Q: What is the target?

A: Ribonuclease E inhibitor RraB from Sphingomonadaceae, or possibly one domain of it. The site spans strands, loops and adjoining helices, with acidic side chains among hydrophobic ones.

Q: The target sequence is MVGAAVIDAVADVEIRWQSHVVTLFDENAEVLRGMRDRGVDLDVERTVDFSHIFPTERDAHNFIQACSKAGFAAVKTTVADMDDFDVTVSKAMTPSCVQISETEDLLGKLASRHNGRADGWGFWSN

The starting binder, a nanobody, is QVQLVETGGGLVQPGGSLRLSCTASGFAFRRINMTWYRQAPGKQRELVAVIRGASGSTNYTDSVRGRFTISRDNTKNMVYLQMNSLKPEDTAVYYCNVGNADSWGQGTQVTVSS

Folding the sequences together gives this model.
């Protein structure tokens, strides 16, 4: 009885998670293909920056602390936005579609716990 | 390290329009914030417009709201600034930036003069 109900709940959560990540994966795959077509070498380790926006400085600060606890390097950036507070999380990786999409999803969920949202990612190719 | 190239500036009369473009040599990132700044002679560089990487939402400094429109082409990693109803106080060198990089191009001069 307990095992069957737990198995169903786990399977249901995994199915929804996989569907969400597949949507991000498809969008990021198109972006990365475009970069490769323009000559970006995607097989080199890059520092990938993931951007997040918060309505208050306190929310941004709390997100930074949560990122540090989770082993991420996060810094409040000076993005010149008049009313929002930006936090950039940087991670060294070979920028594969899987690594980017899973990291984007994980950090976006963490940001939402602090009233923030994901606002894109990028890296400098040179 | 990143080279940003701003184009499209020029001399226009008050009430005129210009469209600025920004490209990055060595490839700009898609899905990251892109911004336009401007710097008038003897003044500090100031924010003009921002477009968010994921949401595509935009924001503007009050002095240009309703006259300027920031946009981007995600397939080309380009950002644009459409400037309408130009005024003499819009005279400045205009710069783009990507992800708050501490790297700047030469900018493009916009001069609004009768």
């Amino acid at each position: 009885m307990v095992g069957a109900a737990v198995i169903d709940a786990v399977a249901d959560v995994e199915i929804r998670w996989q569907s969400h990540v597949v949507t991000l994966f498809d969008e990021n795959a198109e972006v990365l293909r475009g970069m490769r077509d323009r000559g970006v070498d995607l097989d080199v380790e890059r520092t990938v920056d993931f951007s997040h926006i918060f309505p208050t400085e306190r929310d941004a600060h709390n997100f930074i602390q949560a990122c540090s606890k989770a082993g991420f390097a996060a810094v409040k950036t000076t993005v010149a936005d008049m009313d929002d507070f930006d936090v950039t999380v940087s991670k060294a990786m070979t920028p594969s579609c899987v690594q980017i999409s899973e990291t984007e999803d994980l950090l976006g969920k963490l940001a939402s716990r602090h009233n923030g949202r994901a606002d894109g990612w990028g890296f400098w190719s040179n | 390290q990143v080279q940003l190239v701003e184009t499209g500036g020029g001399l226009v009369q008050p009430g005129g329009s210009l469209r600025l473009s920004c490209t990055a040599s060595g490839f700009a990132f898609r899905r990251i914030n892109m911004t336009w700044y401007r710097q008038a002679p003897g003044k500090q560089r100031e924010l003009v417009a921002v477009i968010r990487g994921a949401s595509g939402s935009t924001n503007y400094t009050d002095s240009v709201r309703g006259r300027f429109t920031i946009s981007r082409d995600n397939t080309k990693n380009m950002v644009y600034l459409q400037m309408n109803s130009l005024k003499p106080e819009d005279t400045a060198v205009y710069y783009c930036n990507v992800g708050n990089a501490d790297s700047w191009g030469q900018g493009t001069q916009v001069t609004v003069s009768s």

How are designs judged?

A: Each is compared with the incumbent, the best so far. All structures and binding effects are computed, with nothing measured. Numbering runs sequentially along each chain, without an antibody scheme, and substitutions are always in the binder.

Q: Take Gly26 to Ser, Arg52 to Val and Gly53 to Ser. Is the predicted binding stronger or weaker?

A: Weaker. No reliable pose emerges, so the new contacts are unknown. Valine cannot replace the salt bridges from Arg52, in CDR2, to target Asp81, Asp84, Asp86 and Asp119, though either serine could also matter.

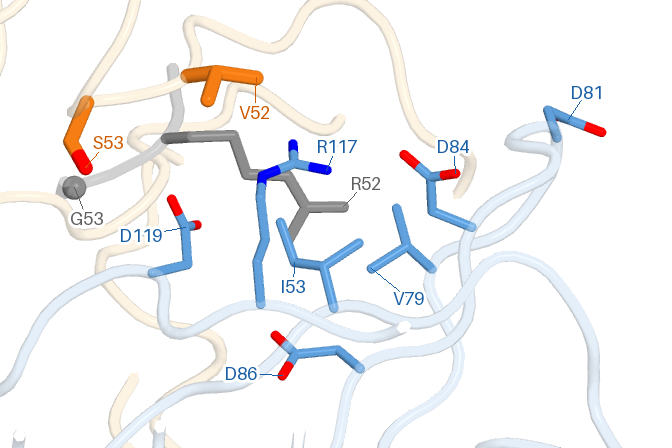
Arg52 to Val and Gly53 to Ser near target Asp81, Asp84, Asp86 and Asp119, with old side chains gray, new ones orange and target residues blue. Dashes in these pictures mark polar contacts in a single prediction; the text follows the consensus of the predictions, so the two can differ.

Q: Would Phe29 to Leu with Ser55 to Asp hurt the grip?

A: No, predicted binding holds steady, and the incumbent stays. Phe29 only grazes the target, and leucine makes no lasting contact. Asp55 pairs with target Arg117 but lies near target Asp119, so attraction and repulsion may cancel.

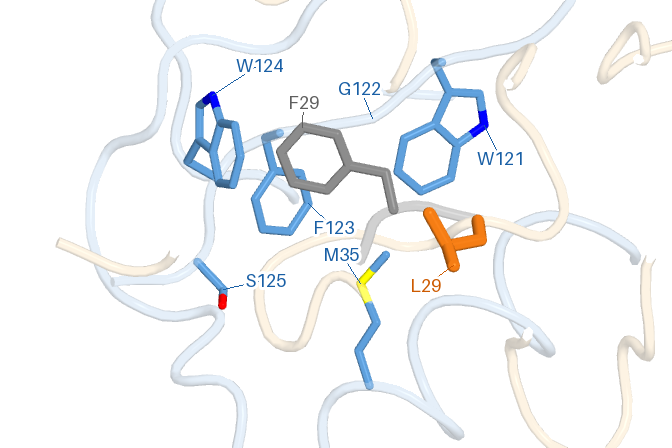
Phe29 to Leu near target Met35, Trp121 and Phe123.

Q: Would Arg31 to Tyr and Asn33 to Tyr, in CDR1, tighten or loosen it?

A: Neither, the predictions suggest, so neither is kept. Position 31 gives up salt bridges to target Glu27 and Glu104, but binder Arg30 takes them over, perhaps compensating. Position 33 trades a hydrogen bond to target Asp86 for contact with target Val79.

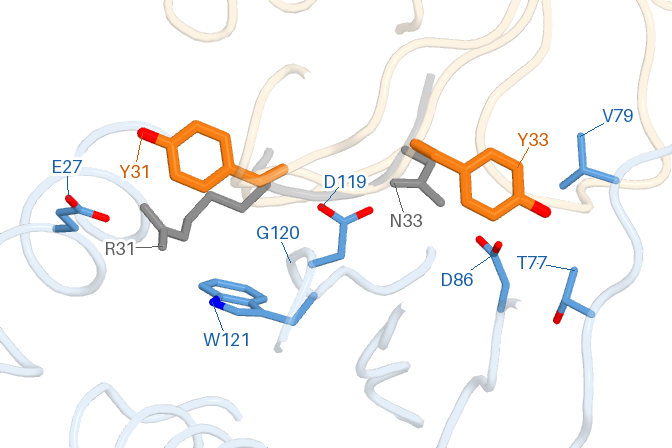
Arg31 to Tyr and Asn33 to Tyr near target Glu27, Val79 and Asp86.

Q: Is a design with Asn33 to Arg and Arg52 to Tyr stronger or weaker?

A: Predicted to be far stronger, and it becomes the incumbent. Arg33 turns the hydrogen bond with target Asp86 into a salt bridge. Tyr52 gives up arginine's salt bridges but keeps contact with target Ile53 and Asp119, adds Ala80 and hydrogen-bonds to Asp81. The pair seems to divide the work between charge and packing. Binder Arg30 again picks up target Glu27 and Glu104.

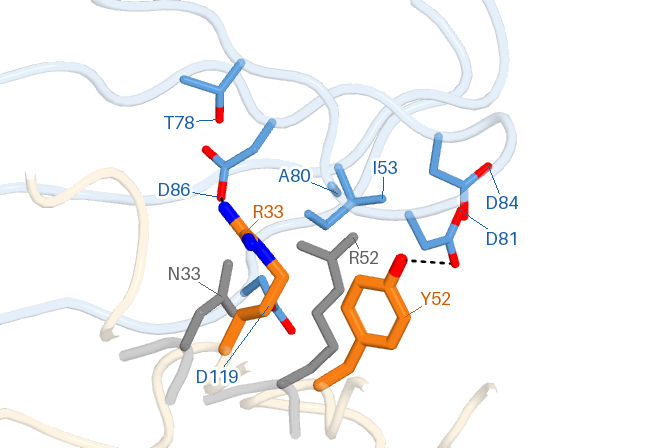
Arg52 to Tyr and Asn33 to Arg near target Ile53, Ala80, Asp81 and Asp86.

Q: Would Ala28 to Asn, Arg30 to Asn and Ala54 to Lys hurt binding?

A: No, they are predicted to improve it, and all carry forward. Binder Asn28 keeps alanine's backbone bond to target Phe123 while reaching Val40 and hydrogen-bonding to Ser125. Asn30 drops the salt bridges but hydrogen-bonds to target Glu27 and Asn28. Lys54 now pairs with target Glu27 and Glu104, so the gain may come from adding contacts while keeping those acids partnered.

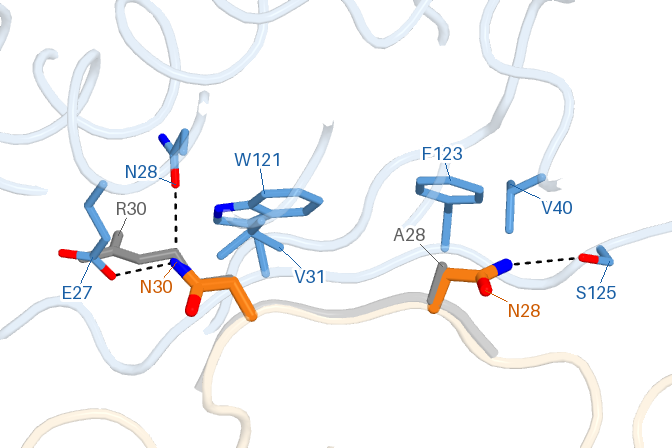
Arg30 to Asn and Ala28 to Asn near target Glu27, Asn28, Phe123 and Ser125.

Q: Would Tyr52 to Trp with Ala101 to Pro tighten or loosen the grip?

A: Loosen it greatly, by prediction. Trp52 still meets target Ile53 but loses Ala80 and the hydrogen bond to Asp81. In CDR3, proline loses alanine's contact with target Trp124. Either loss could contribute.

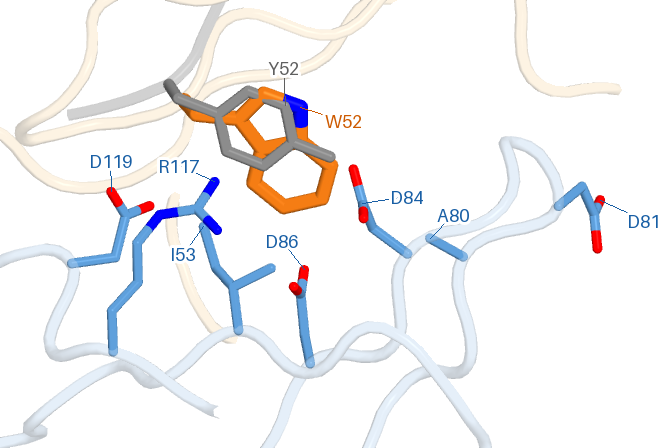
Tyr52 to Trp near target Ile53, Ala80, Asp81 and Asp84.

Q: With Phe29 to Arg and Tyr52 to Ala, is binding stronger or weaker than the incumbent's?

A: Far weaker, as modelled. Position 29 stays marginal, while Ala52 is too short to replace the ring's packing or its bond to target Asp81, making it the likelier cause. Binder Lys54 also loses target Glu27.

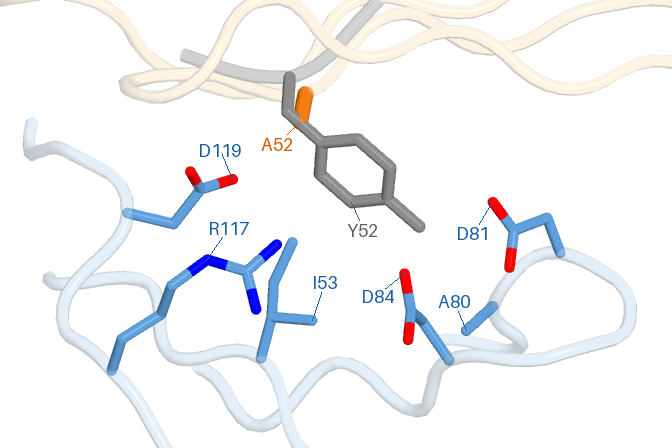
Tyr52 to Ala near target Ile53, Ala80 and Asp81.

Q: Would Tyr52 to His, Lys54 to Arg and Ala101 to Val hurt?

A: Yes, predicted binding weakens. Arg54 retains lysine's salt bridges, and Val101 still rests against target Trp124. Suspicion falls on the shorter His52, which bonds to target Asp84 instead of Asp81 and loses Ala80.

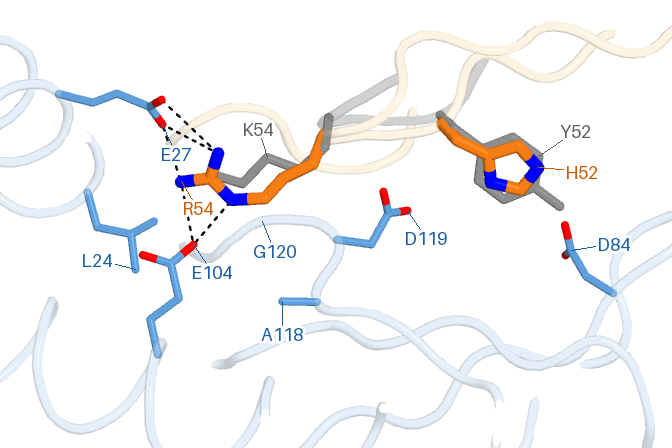
Lys54 to Arg and Tyr52 to His near target Glu27, Asp84, Glu104 and Asp119.

Q: Would Gly26 to Met with Tyr52 to Asn tighten or loosen things?

A: The prediction is much looser. Met26 keeps the backbone bond to target Ser125 and adds contact with Asn126, but Asn52 retains only target Ile53. Binder Arg33 also shifts from target Asp86 to Asp84, suggesting that tyrosine helps position it.

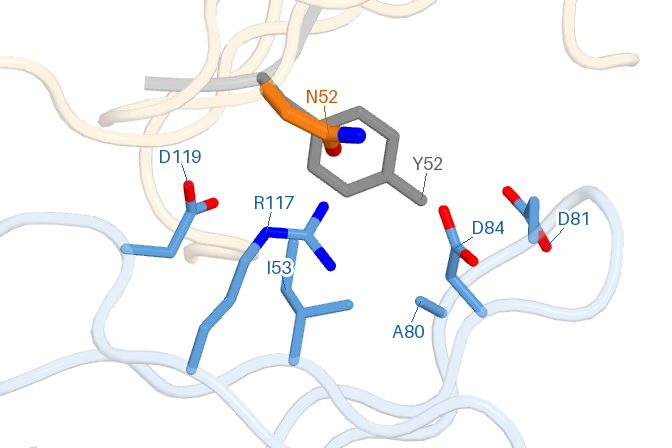
Tyr52 to Asn near target Ile53, Ala80, Asp81 and Asp84.

Q: Is a design with Asn28 to Pro, Asn30 to Phe and Arg31 to Phe stronger or weaker?

A: Weaker, the model says. Proline has no backbone NH, and position 28 loses its bonds to target Phe123 and Ser125. The phenylalanines lie against target Val31 but give up polar contacts with target Glu27. Greasy contact seems a poor exchange for that network.

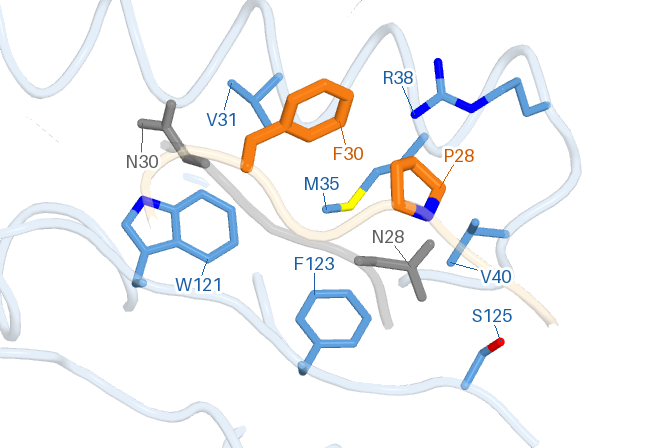
Asn28 to Pro and Asn30 to Phe near target Val31, Met35, Phe123 and Ser125.

Q: Would Asn28 to Val, Asn30 to Lys and Ile32 to His hurt the grip?

A: Yes, it is expected to weaken. Val28 loses the hydrogen bond to target Ser125. Lys30 pairs with target Glu27 and Glu104, but binder Lys54 loses Glu27, so the lysines may compete. His32 sits closer against target Gly120 and Trp121, while binder Leu47 and Asn59 lose target Met82.

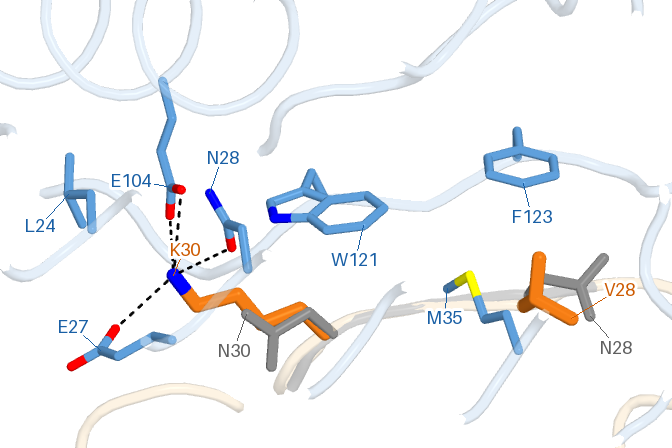
Asn28 to Val and Asn30 to Lys near target Glu27, Met35, Glu104 and Phe123.

Q: Would Lys54 to Arg with Asn100 to Ala tighten or loosen it?

A: Tighten it, by prediction, giving a new incumbent. Arg54 keeps the salt bridges to target Glu27 and Glu104 and adds contact with Ala118, while binder Arg33 gains a hydrogen bond with target Asp119. Ala100 keeps a backbone bond to target Lys76 but sheds asparagine's bonds to Asp86 and Thr88. The contacts don't show why that loss is tolerated, or which substitution drives the gain.

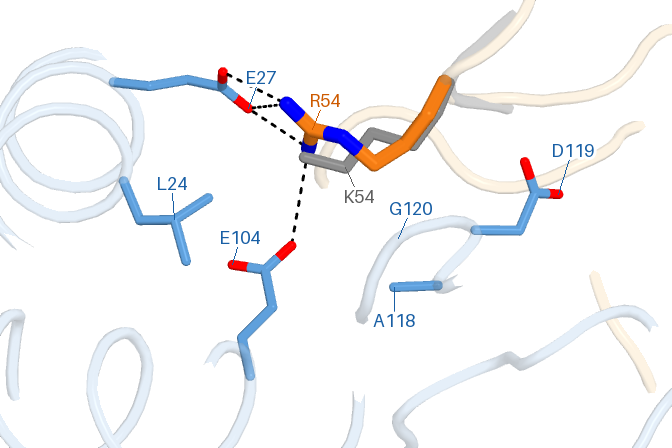
Lys54 to Arg near target Glu27, Glu104, Ala118 and Asp119.

Q: Do Arg31 to Phe and Val98 to Tyr make a stronger or weaker binder?

A: Weaker, as computed. Phe31 gains a backbone bond to target Gly120 but loses the salt bridge to Glu27. Tyr98 engages target Trp124 more closely than valine, yet binder Ala101 loses that contact, so little may be gained there.

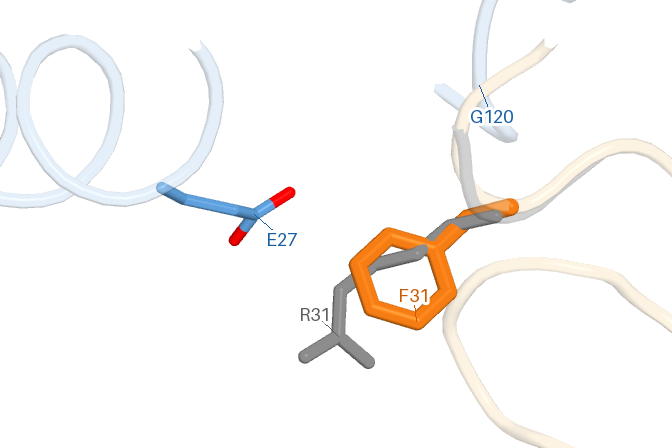
Arg31 to Phe near target Glu27 and Gly120.

Q: Would Phe29 to Pro with Asn59 to His hurt?

A: Yes, modelled binding weakens. His59 keeps contact with target Met82 but loses the hydrogen bond to Asp81, which binder Val50 also leaves. Position 29 remains peripheral, although proline could strain the loop.

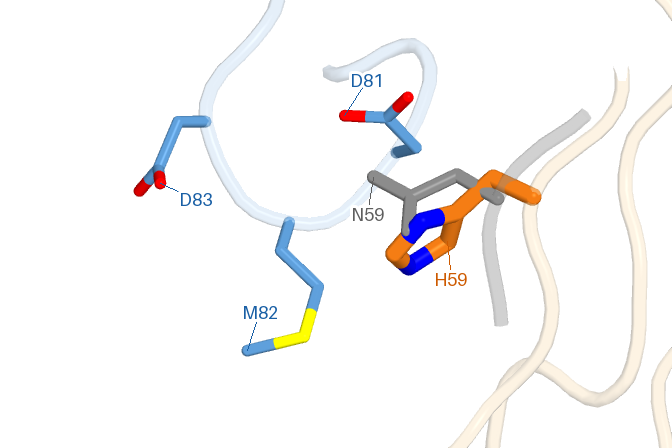
Asn59 to His near target Asp81, Met82 and Asp83.

Q: Would Arg33 to Glu with Tyr52 to Trp tighten or loosen the grip?

A: Loosen it sharply, in the prediction. Glu33 hydrogen-bonds to target Ser51 but replaces a salt bridge with negative charge beside target Asp86 and Asp119, which probably repels. Trp52 again meets target Asp84 and loses Ala80 and Asp81.

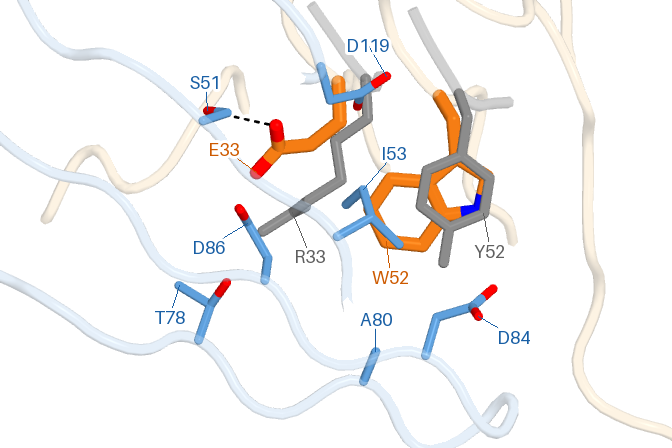
Arg33 to Glu and Tyr52 to Trp near target Ser51, Asp84, Asp86 and Asp119.

Q: With Val50 to Arg and Tyr52 to Asp, is binding stronger or weaker?

A: Predicted to be far weaker. Arg50 leaves target Asp81 to pair with Asp84. Asp52 pairs with target Arg117 but sits near Asp119 and lacks the ring's packing, while binder Arg33 loses target Asp86. The new salt bridges apparently cannot cover these losses.

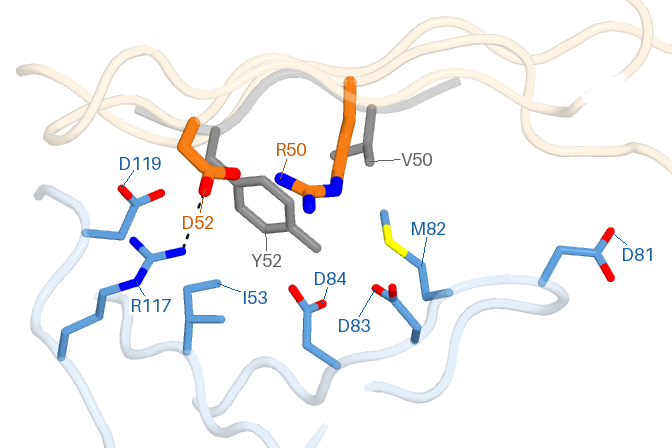
Tyr52 to Asp and Val50 to Arg near target Asp81, Asp84, Arg117 and Asp119.

Q: Which design is best overall?

A: The one with Asn28, Asn30, Arg33, Tyr52, Arg54 and Ala100. It has a confidently modelled interface and is predicted to bind far better than the start.

Its sequence is QVQLVETGGGLVQPGGSLRLSCTASGFNFNRIRMTWYRQAPGKQRELVAVIYGRSGSTNYTDSVRGRFTISRDNTKNMVYLQMNSLKPEDTAVYYCNVGAADSWGQGTQVTVSS

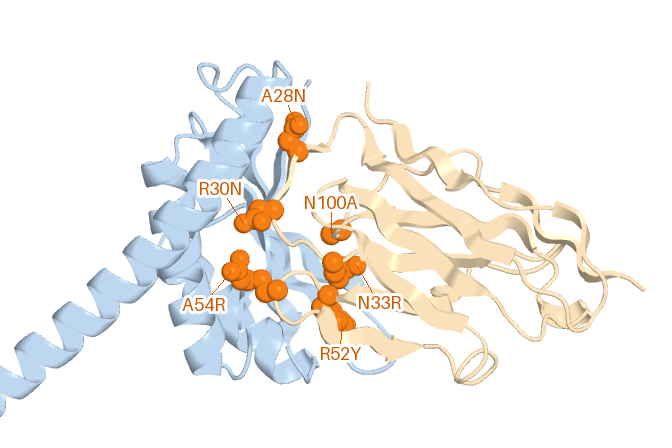
The final complex, with the target pale blue, the binder pale orange and the changed side chains as orange spheres.

Q: What does this target want from a binder?

A: The predictions favor positive side chains facing its acids: binder Arg33 at target Asp86, Arg54 at target Glu27 and Glu104, and Arg31 at target Glu27. They favor tyrosine at binder position 52, with its ring against target Ile53 and Ala80 and a hydrogen bond to Asp81. Asparagines suit binder positions 28, 30 and 59, offering hydrogen bonds to target Ser125, Glu27 and Asp81 respectively, and alanine suffices at 100 and 101.

They disfavor replacing Tyr52, putting acids at 33 or 52, and trading CDR1's polar network for proline and hydrophobic bulk. Since substitutions always come in groups, each position's share remains an inference.